# Side-chain changes in a minibinder against a Chitinophaga hemerythrin-like protein

The target is a hemerythrin-like domain-containing protein from Chitinophaga, and the sequence shown may be one domain of it.

Target sequence: MLVEHQRLLKACEYLKTQHSTPLTTQERLAYVVKVFQGEMVPHIQKEEYIFEACRGKIPELDFLIGELEAEHLYLSRLYSNLTETTELDKVIDQIVEGLEAHIIKEEEHVYIMIQQYLPDVIDKISW

Starting binder, 64 residues in two helices: QSERRRELLKIKQELYSAEFALIEIFLKARNAAPNEKARRIVNKIFKEFKKFFEKIIKELQKLL

Predicted complex (target, then binder):
């Protein structure tokens, strides 16, 4: 599992865990902004370059890449909605759930397929 | 084709970076607003920026 994925999943678990002193909405918002800006944005940017290097080589992989790119857009829109929503905790929960599912799909399906069939792409990126 | 797609991807990534930096700035500005009038001005301005970025990025995604 990529180190960046491990960090993002750990951040998701932190936000999901019921603490004996619950996090306030503003504490959750500050944490989500920190994780999104510091970890998720650089990670998405790297992945979209990886996806571009893989595009057109394996039809099943192209389909999965398309789904992952749509999920990147969806997560970006949820993050942007933090500025508008009156339901901050609900949007934070949606970001956490969406990010977690997204990483699992990448690890279990997409990166396994890239590593098995397109190892030169992974070797060139060195991430 | 691959050079064209790389250039479009670079532009998309630069637009995302700008949008996300603005989101962080607006969240801080709204939290720091001294009164409700100032908060409403910040919200109104950001709503227009959000529409602008969503439209451009959506159109760029269609080209990729």
């Amino acid at each position: 599992m990529l180190v960046e994925h491990q960090r993002l999943l750990k951040a998701c678990e932190y936000l999901k865990t019921q603490h004996s002193t619950p996090l306030t909405t503003q504490e959750r918002l500050a944490y989500v902004v920190k994780v999104f800006q510091g970890e998720m944005v650089p990670h998405i940017q790297k992945e979209e370059y990886i996806f571009e290097a893989c595009r057109g080589k394996i039809p099943e992989l192209d389909f999965l890449i398309g789904e992952l790119e749509a999920e990147h857009l969806y997560l970006s829109r949820l993050y942007s909605n933090l500025t508008e929503t009156t339901e901050l905790d609900k949007v934070i929960d949606q970001i956490v759930e969406g990010l977690e599912a997204h990483i699992i799909k990448e690890e279990e399906h997409v990166y396994i397929m890239i590593q098995q069939y397109l190892p030169d792409v992974i070797d060139k990126i060195s991430w | 084709q691959s050079e064209r797609r790389r250039e479009l991807l670079k532009i998309k990534q630069e637009l995302y970076s700008a949008e996300f930096a603005l989101i962080e700035i607006f969240l801080k500005a709204r939290n720091a607003a001294p009164n409700e009038k100032a908060r409403r001005i910040v919200n109104k301005i950001f709503k227009e920026f959000k529409k602008f970025f969503e439209k451009i990025i959506k159109e760029l995604q269609k080209l990729l």

The site is largely helical. A mostly nonpolar stretch, including target V33, F36, V41 and Y79, lies between polar regions around target E48 and E52 and target R77 and E84. All structures and outcomes here come from a model and remain untested by experiment. Each step is made on, and compared with, the best design so far.

## Step 1: K10→V

Binder K10, in the first helix, only grazes target Y49. The change is predicted to be neutral and is not kept. Valine packs against the tyrosine, but with no evident benefit.

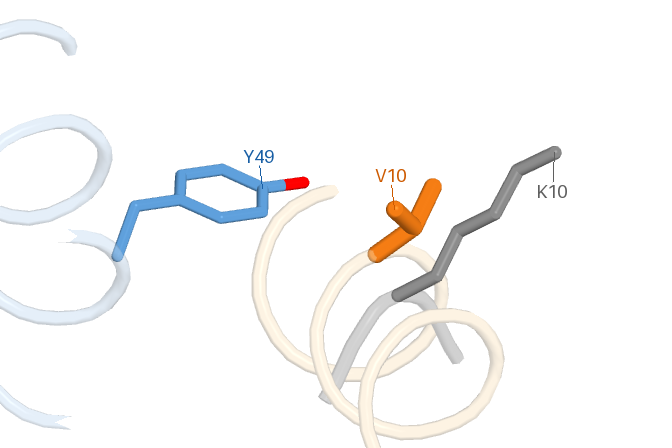
K10→V beside target Y49, with the old side chain gray, the new one orange and target residues blue. In every panel, a dashed line is a polar contact in that particular model; the text follows the consensus of the predictions, so the two can differ.

## Step 2: R5→V/R30→Q/F53→R/I57→V

Binder R5 forms a salt bridge with target E52, and R30 hydrogen-bonds to the backbone of target L82 and T83. Binder F53 and I57, in the second helix, make no lasting target contact.

The set is disfavored by the calculation and dropped. No reliable placement of the binder emerges. Losing the arginine contacts may matter, as may placing a charge where F53 could support the fold.

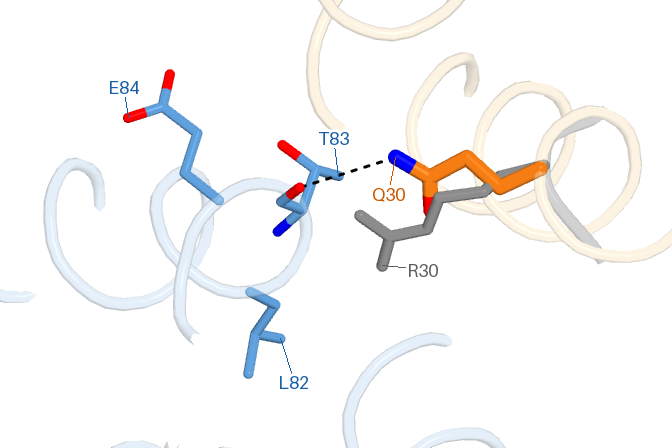
R30→Q near target L82, T83 and E84.

## Step 3: R5→E/Q13→N/Y16→K/E24→L

Binder R5 pairs with target E52, while Q13 rests on target Q45 and hydrogen-bonds to target E48. Binder Y16 brushes target L73 and S76, and E24 lies against target V33.

Computed binding goes down, and the starting design stays. The bound arrangement is uncertain. Repulsion between binder E5 and target E52 is plausible, but no change can be singled out.

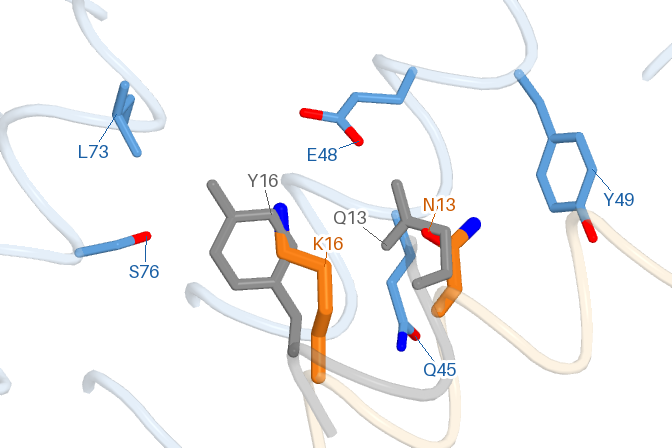
Q13→N/Y16→K with target Q45, E48, Y49, L73 and S76.

## Step 4: Q13→N

Here only binder Q13, which touches target Q45 and E48, is shortened by a methylene. The change is predicted to stabilize the complex and is carried forward.

Asparagine keeps the packing on target Q45 without the hydrogen bond to E48. Binder Y16 now settles against target I44 and S76 and hydrogen-bonds to the backbone of target L73, although binder F20 and I23 lose some contact. The shorter amide probably lets the helix seat differently.

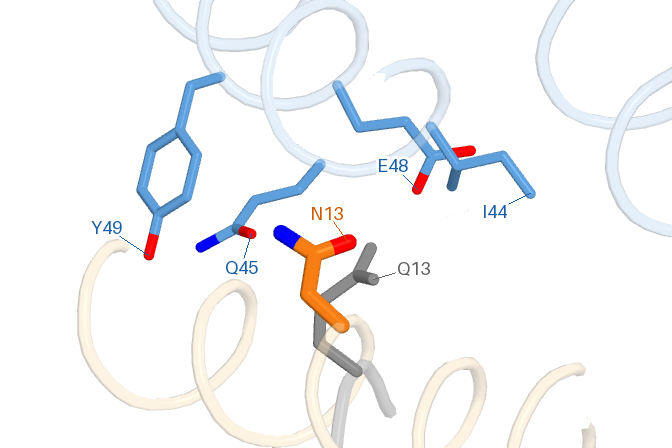
Q13→N among target I44, Q45, E48 and Y49.

## Step 5: L9→F/E24→L/K50→A

Binder L9 packs against target E48, Y49 and E52. Binder E24 touches target V33 and hydrogen-bonds to Q37, while binder K50 contacts target R77 and S80 and pairs with E84.

This variant falls far behind in the prediction and is discarded, with no dependable model of the complex. Phenylalanine may crowd position 9, and alanine cannot replace the lysine's salt bridge.

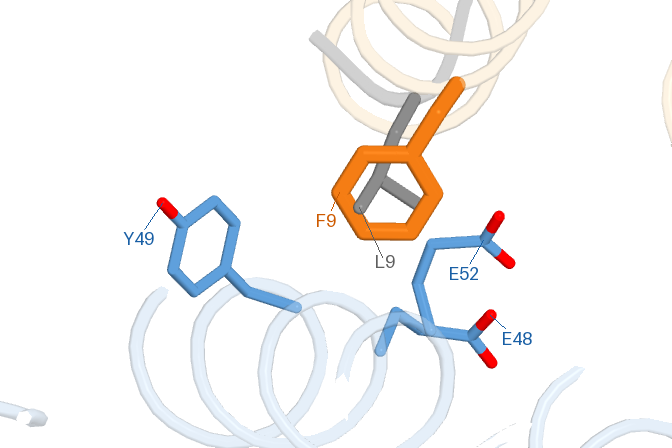
L9→F against target E48, Y49 and E52.

## Step 6: K12→R/Y16→M/I23→L/L64→Y

Binder K12 pairs with target E48, and Y16 lies against target I44, H72, L73 and S76. Binder I23 packs on target Y79 and S80, while the terminal L64 skims target E52 and R55.

These changes are predicted to destabilize the complex greatly and are not retained. The model cannot place the binder with confidence. Removing the ring and hydroxyl of Y16 is one possible cause among several.

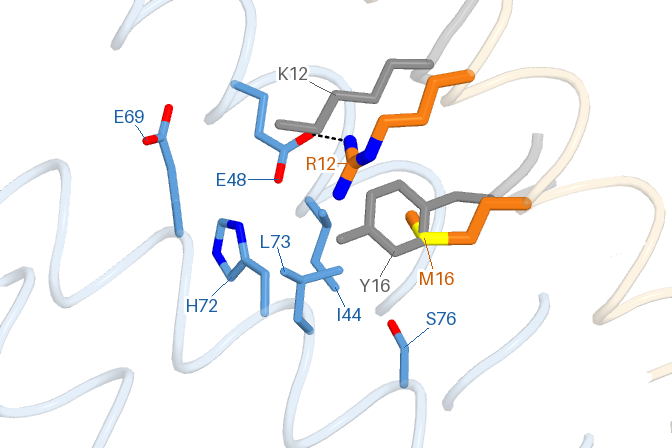
K12→R/Y16→M with target I44, E48, H72, L73 and S76.

## Step 7: E24→A/F26→Y

Binder E24 contacts target V33 and Q37, whereas F26 has no persistent partner on the target. The calculation favors the pair, and both are kept.

Alanine makes only glancing contact, while binder Y26 packs on target T83 and hydrogen-bonds to its backbone. Binder E54 also gains a salt bridge with target R77. The new hydroxyl could help, as could removing a carboxylate from beside a valine.

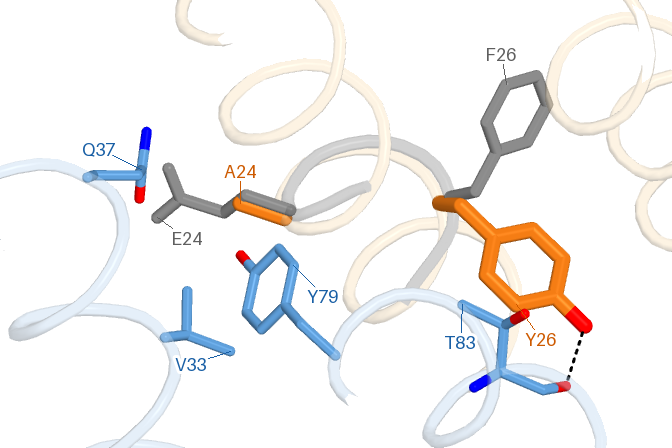
E24→A/F26→Y near target V33, Q37, Y79 and T83.

## Step 8: E19→A/F20→L/E54→Q

Binder E19 and E54 both form salt bridges with target R77. Binder F20 sits centrally, against target F36, M40, V41, I44, S76 and Y79.

Computed binding drops sharply, so the changes are set aside. No trustworthy complex is obtained. Leucine probably fills the central patch less well than the ring, and the acidic partners of target R77 disappear at the same time.

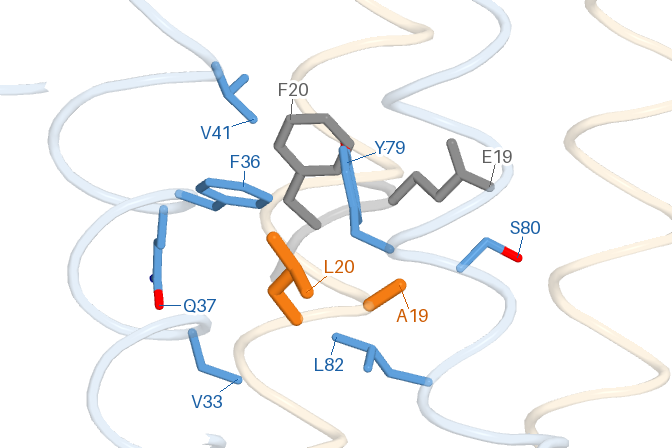
E19→A/F20→L with target F36, V41, Y79 and S80.

## Step 9: N13→Q/E54→D

Binder N13 rests on target Q45, and E54 reaches target R77. The pair is predicted to be strongly deleterious and is not adopted.

Glutamine regains its hydrogen bond to target E48, but binder L9 loses its packing on target E48 and Y49. Aspartate, apparently too short, has no stable target contact. The result agrees with step 4, though either change could contribute.

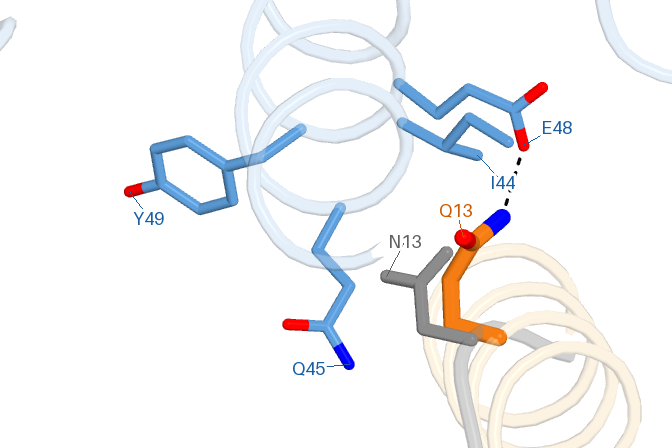
N13→Q among target I44, Q45, E48 and Y49.

## Step 10: S17→L/F20→L/K47→R

Binder S17 touches target V41, F20 fills the central patch, and K47 lightly contacts target E84. The calculation strongly disfavors this set, leaving the best design so far unchanged.

The binder's position is again unresolved. F20→L is shared with step 8, which suggests a need for the aromatic ring without isolating it.

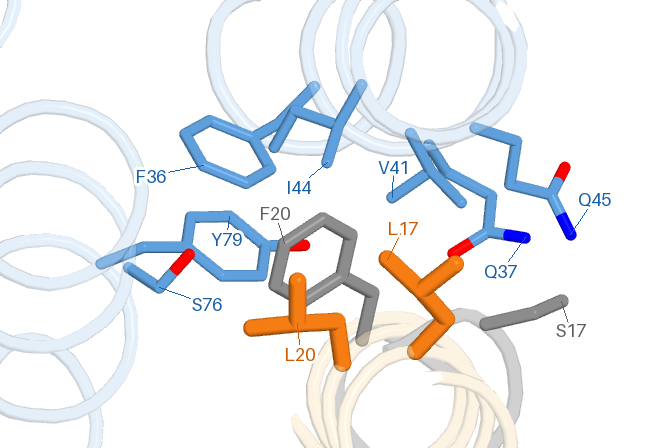
S17→L/F20→L near target F36, V41, I44, Q45 and Y79.

## Step 11: L27→F

Binder L27, late in the first helix, packs on target L29 and T83. Its replacement comes out ahead in the prediction and is retained.

Phenylalanine keeps those contacts and also reaches target V33 and L82. The larger ring likely buries more of this nonpolar surface, outweighing a lost hydrogen bond from binder R30 to target T83.

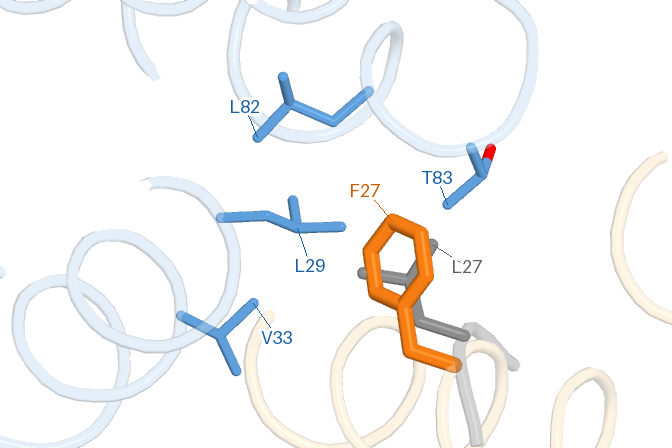
L27→F against target L29, V33, L82 and T83.

## Step 12: I41→E

Binder I41, in the second helix, does not engage the target. Computed binding is essentially unchanged, and isoleucine stays. Glutamate finds no target partner either, consistent with a position outside the interface.

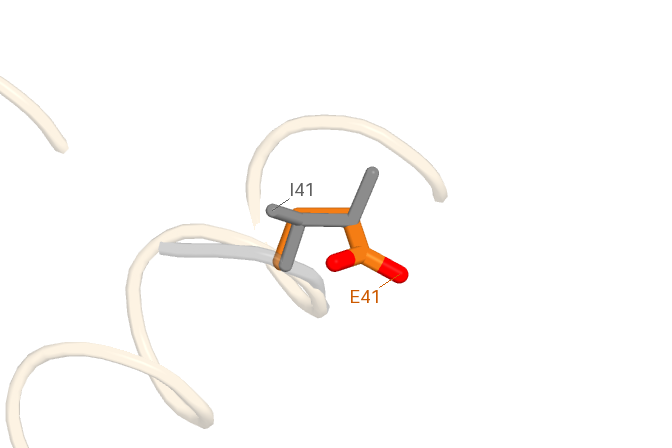
I41→E, with no target residue close enough to be drawn.

## Step 13: S17→W/E19→L/K58→F

Binder S17 touches target V41, E19 now only grazes target S80, and K58 lies on target L73. Together the changes are predicted to be beneficial, and all are carried forward.

Tryptophan covers target V41 and P42, phenylalanine packs on target L73, and leucine makes no regular target contact. Binder K50 and E54 gain hydrogen bonds to target S80. Rings on nonpolar partners may explain the gain, but their shares cannot be separated.

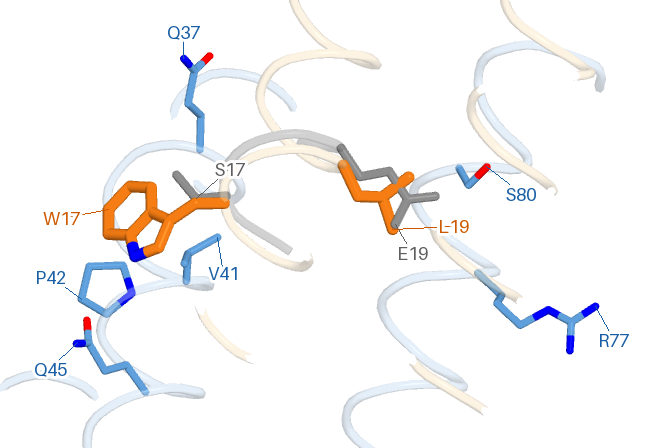
S17→W/E19→L with target V41, P42, Q45, R77 and S80.

## Step 14: Y16→F

Binder Y16 packs on target I44 and hydrogen-bonds to the backbone of target L73. Removing its hydroxyl is predicted to destabilize the complex substantially, so tyrosine is kept.

Phenylalanine packs on target V41, I44 and S76, while binder F20 loses target M40 and binder F58 loses target L73. The hydroxyl may help position the ring and, through it, the rest of the binder.

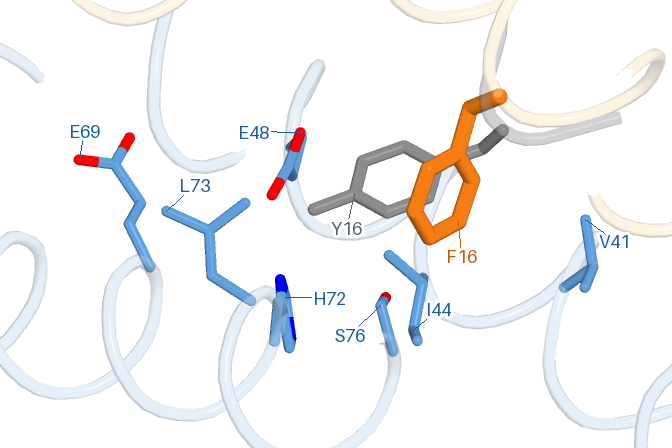
Y16→F amid target V41, I44, H72, L73 and S76.

## Step 15: K10→H/I23→V/N43→Y/F46→Y

Binder K10 skims target Y49, and I23 packs on target Y79, S80 and T83. Binder N43 and F46, in the second helix, lack consistent target contacts.

Computed binding goes up, and this becomes the best design so far. Histidine remains peripheral, and valine keeps target Y79 and S80. Binder Y43 and Y46 pack on and hydrogen-bond to target E84 and T83, respectively, a plausible source of the gain. Binder Y16 and Y26 lose their hydrogen bonds to the target backbone, so the bond to L73 may not fully explain step 14.

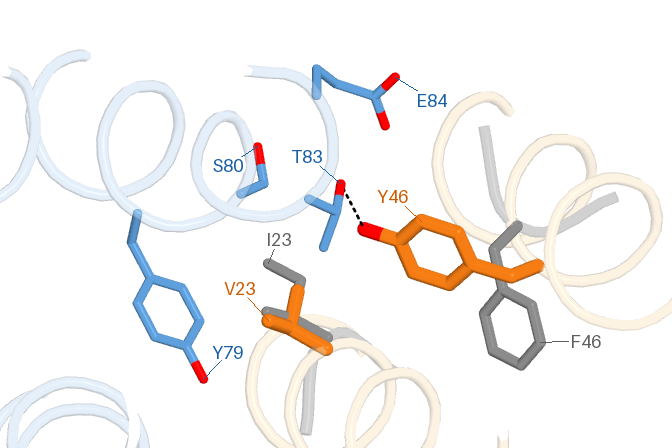
I23→V/F46→Y beside target Y79, S80, T83 and E84.

## Step 16: L9→V/Y43→F/E54→D/Q61→L

Binder L9 packs on target E48, Y49 and E52, and Y43 hydrogen-bonds to target E84. Binder E54 contacts target R77 and S80, and Q61 touches target E69.

The variant comes out far behind in the prediction and is not kept. Valine retains only target E52, phenylalanine loses the hydrogen bond, aspartate again disengages, and leucine shifts to target L73. Reduced reach and lost polar contacts probably both contribute.

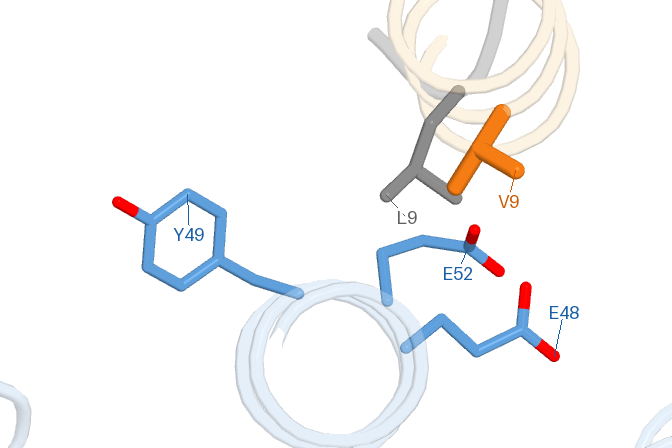
L9→V near target E48, Y49 and E52.

## What the target wants from a binder

The best design overall comes from step 15 and combines the changes of steps 4, 7, 11, 13 and 15. It is far ahead of the start in predicted binding, with a confidently modelled interface.

Final binder: QSERRRELLHIKNELYWALFALVAIYFKARNAAPNEKARRIVYKIYKEFKKFFEKIIFELQKLL

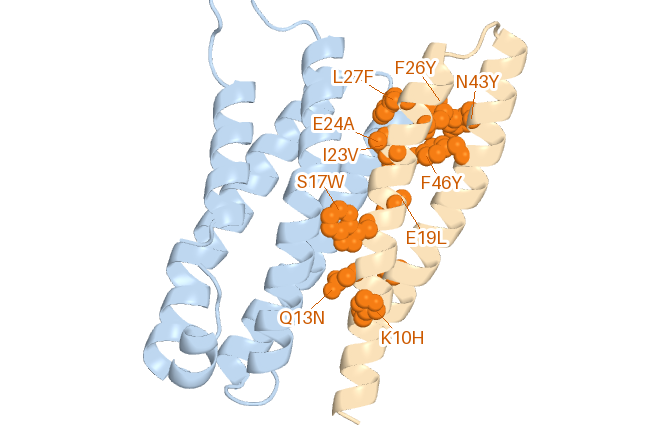
The final complex, with the target pale blue, the binder pale orange and side chains differing from the start as orange spheres.

The predictions favor aromatic side chains along the binder's first helix: F20 in the central patch, F27 against target L29, V33 and L82, and Y16 against target I44 and S76. They also favor the short amide of N13 beside target Q45. Single changes support the choices at binder positions 13, 16 and 27. Binder W17, over target V41 and P42, and tyrosines 26, 43 and 46, around target T83 and E84, are supported only in combination.

Around this core, the modelled interface keeps binder R5 and K12 opposite target E52 and E48, binder L9 on target Y49, and binder K47 paired with target E84. Binder E54 is long enough to reach target R77 and S80.

The calculation disfavors glutamine at binder position 13 and phenylalanine at 16. Leucine at 20 or 24, aspartate at 54, and replacements of R5 or L9 appear only in disfavored combinations, so they are best avoided on less direct evidence.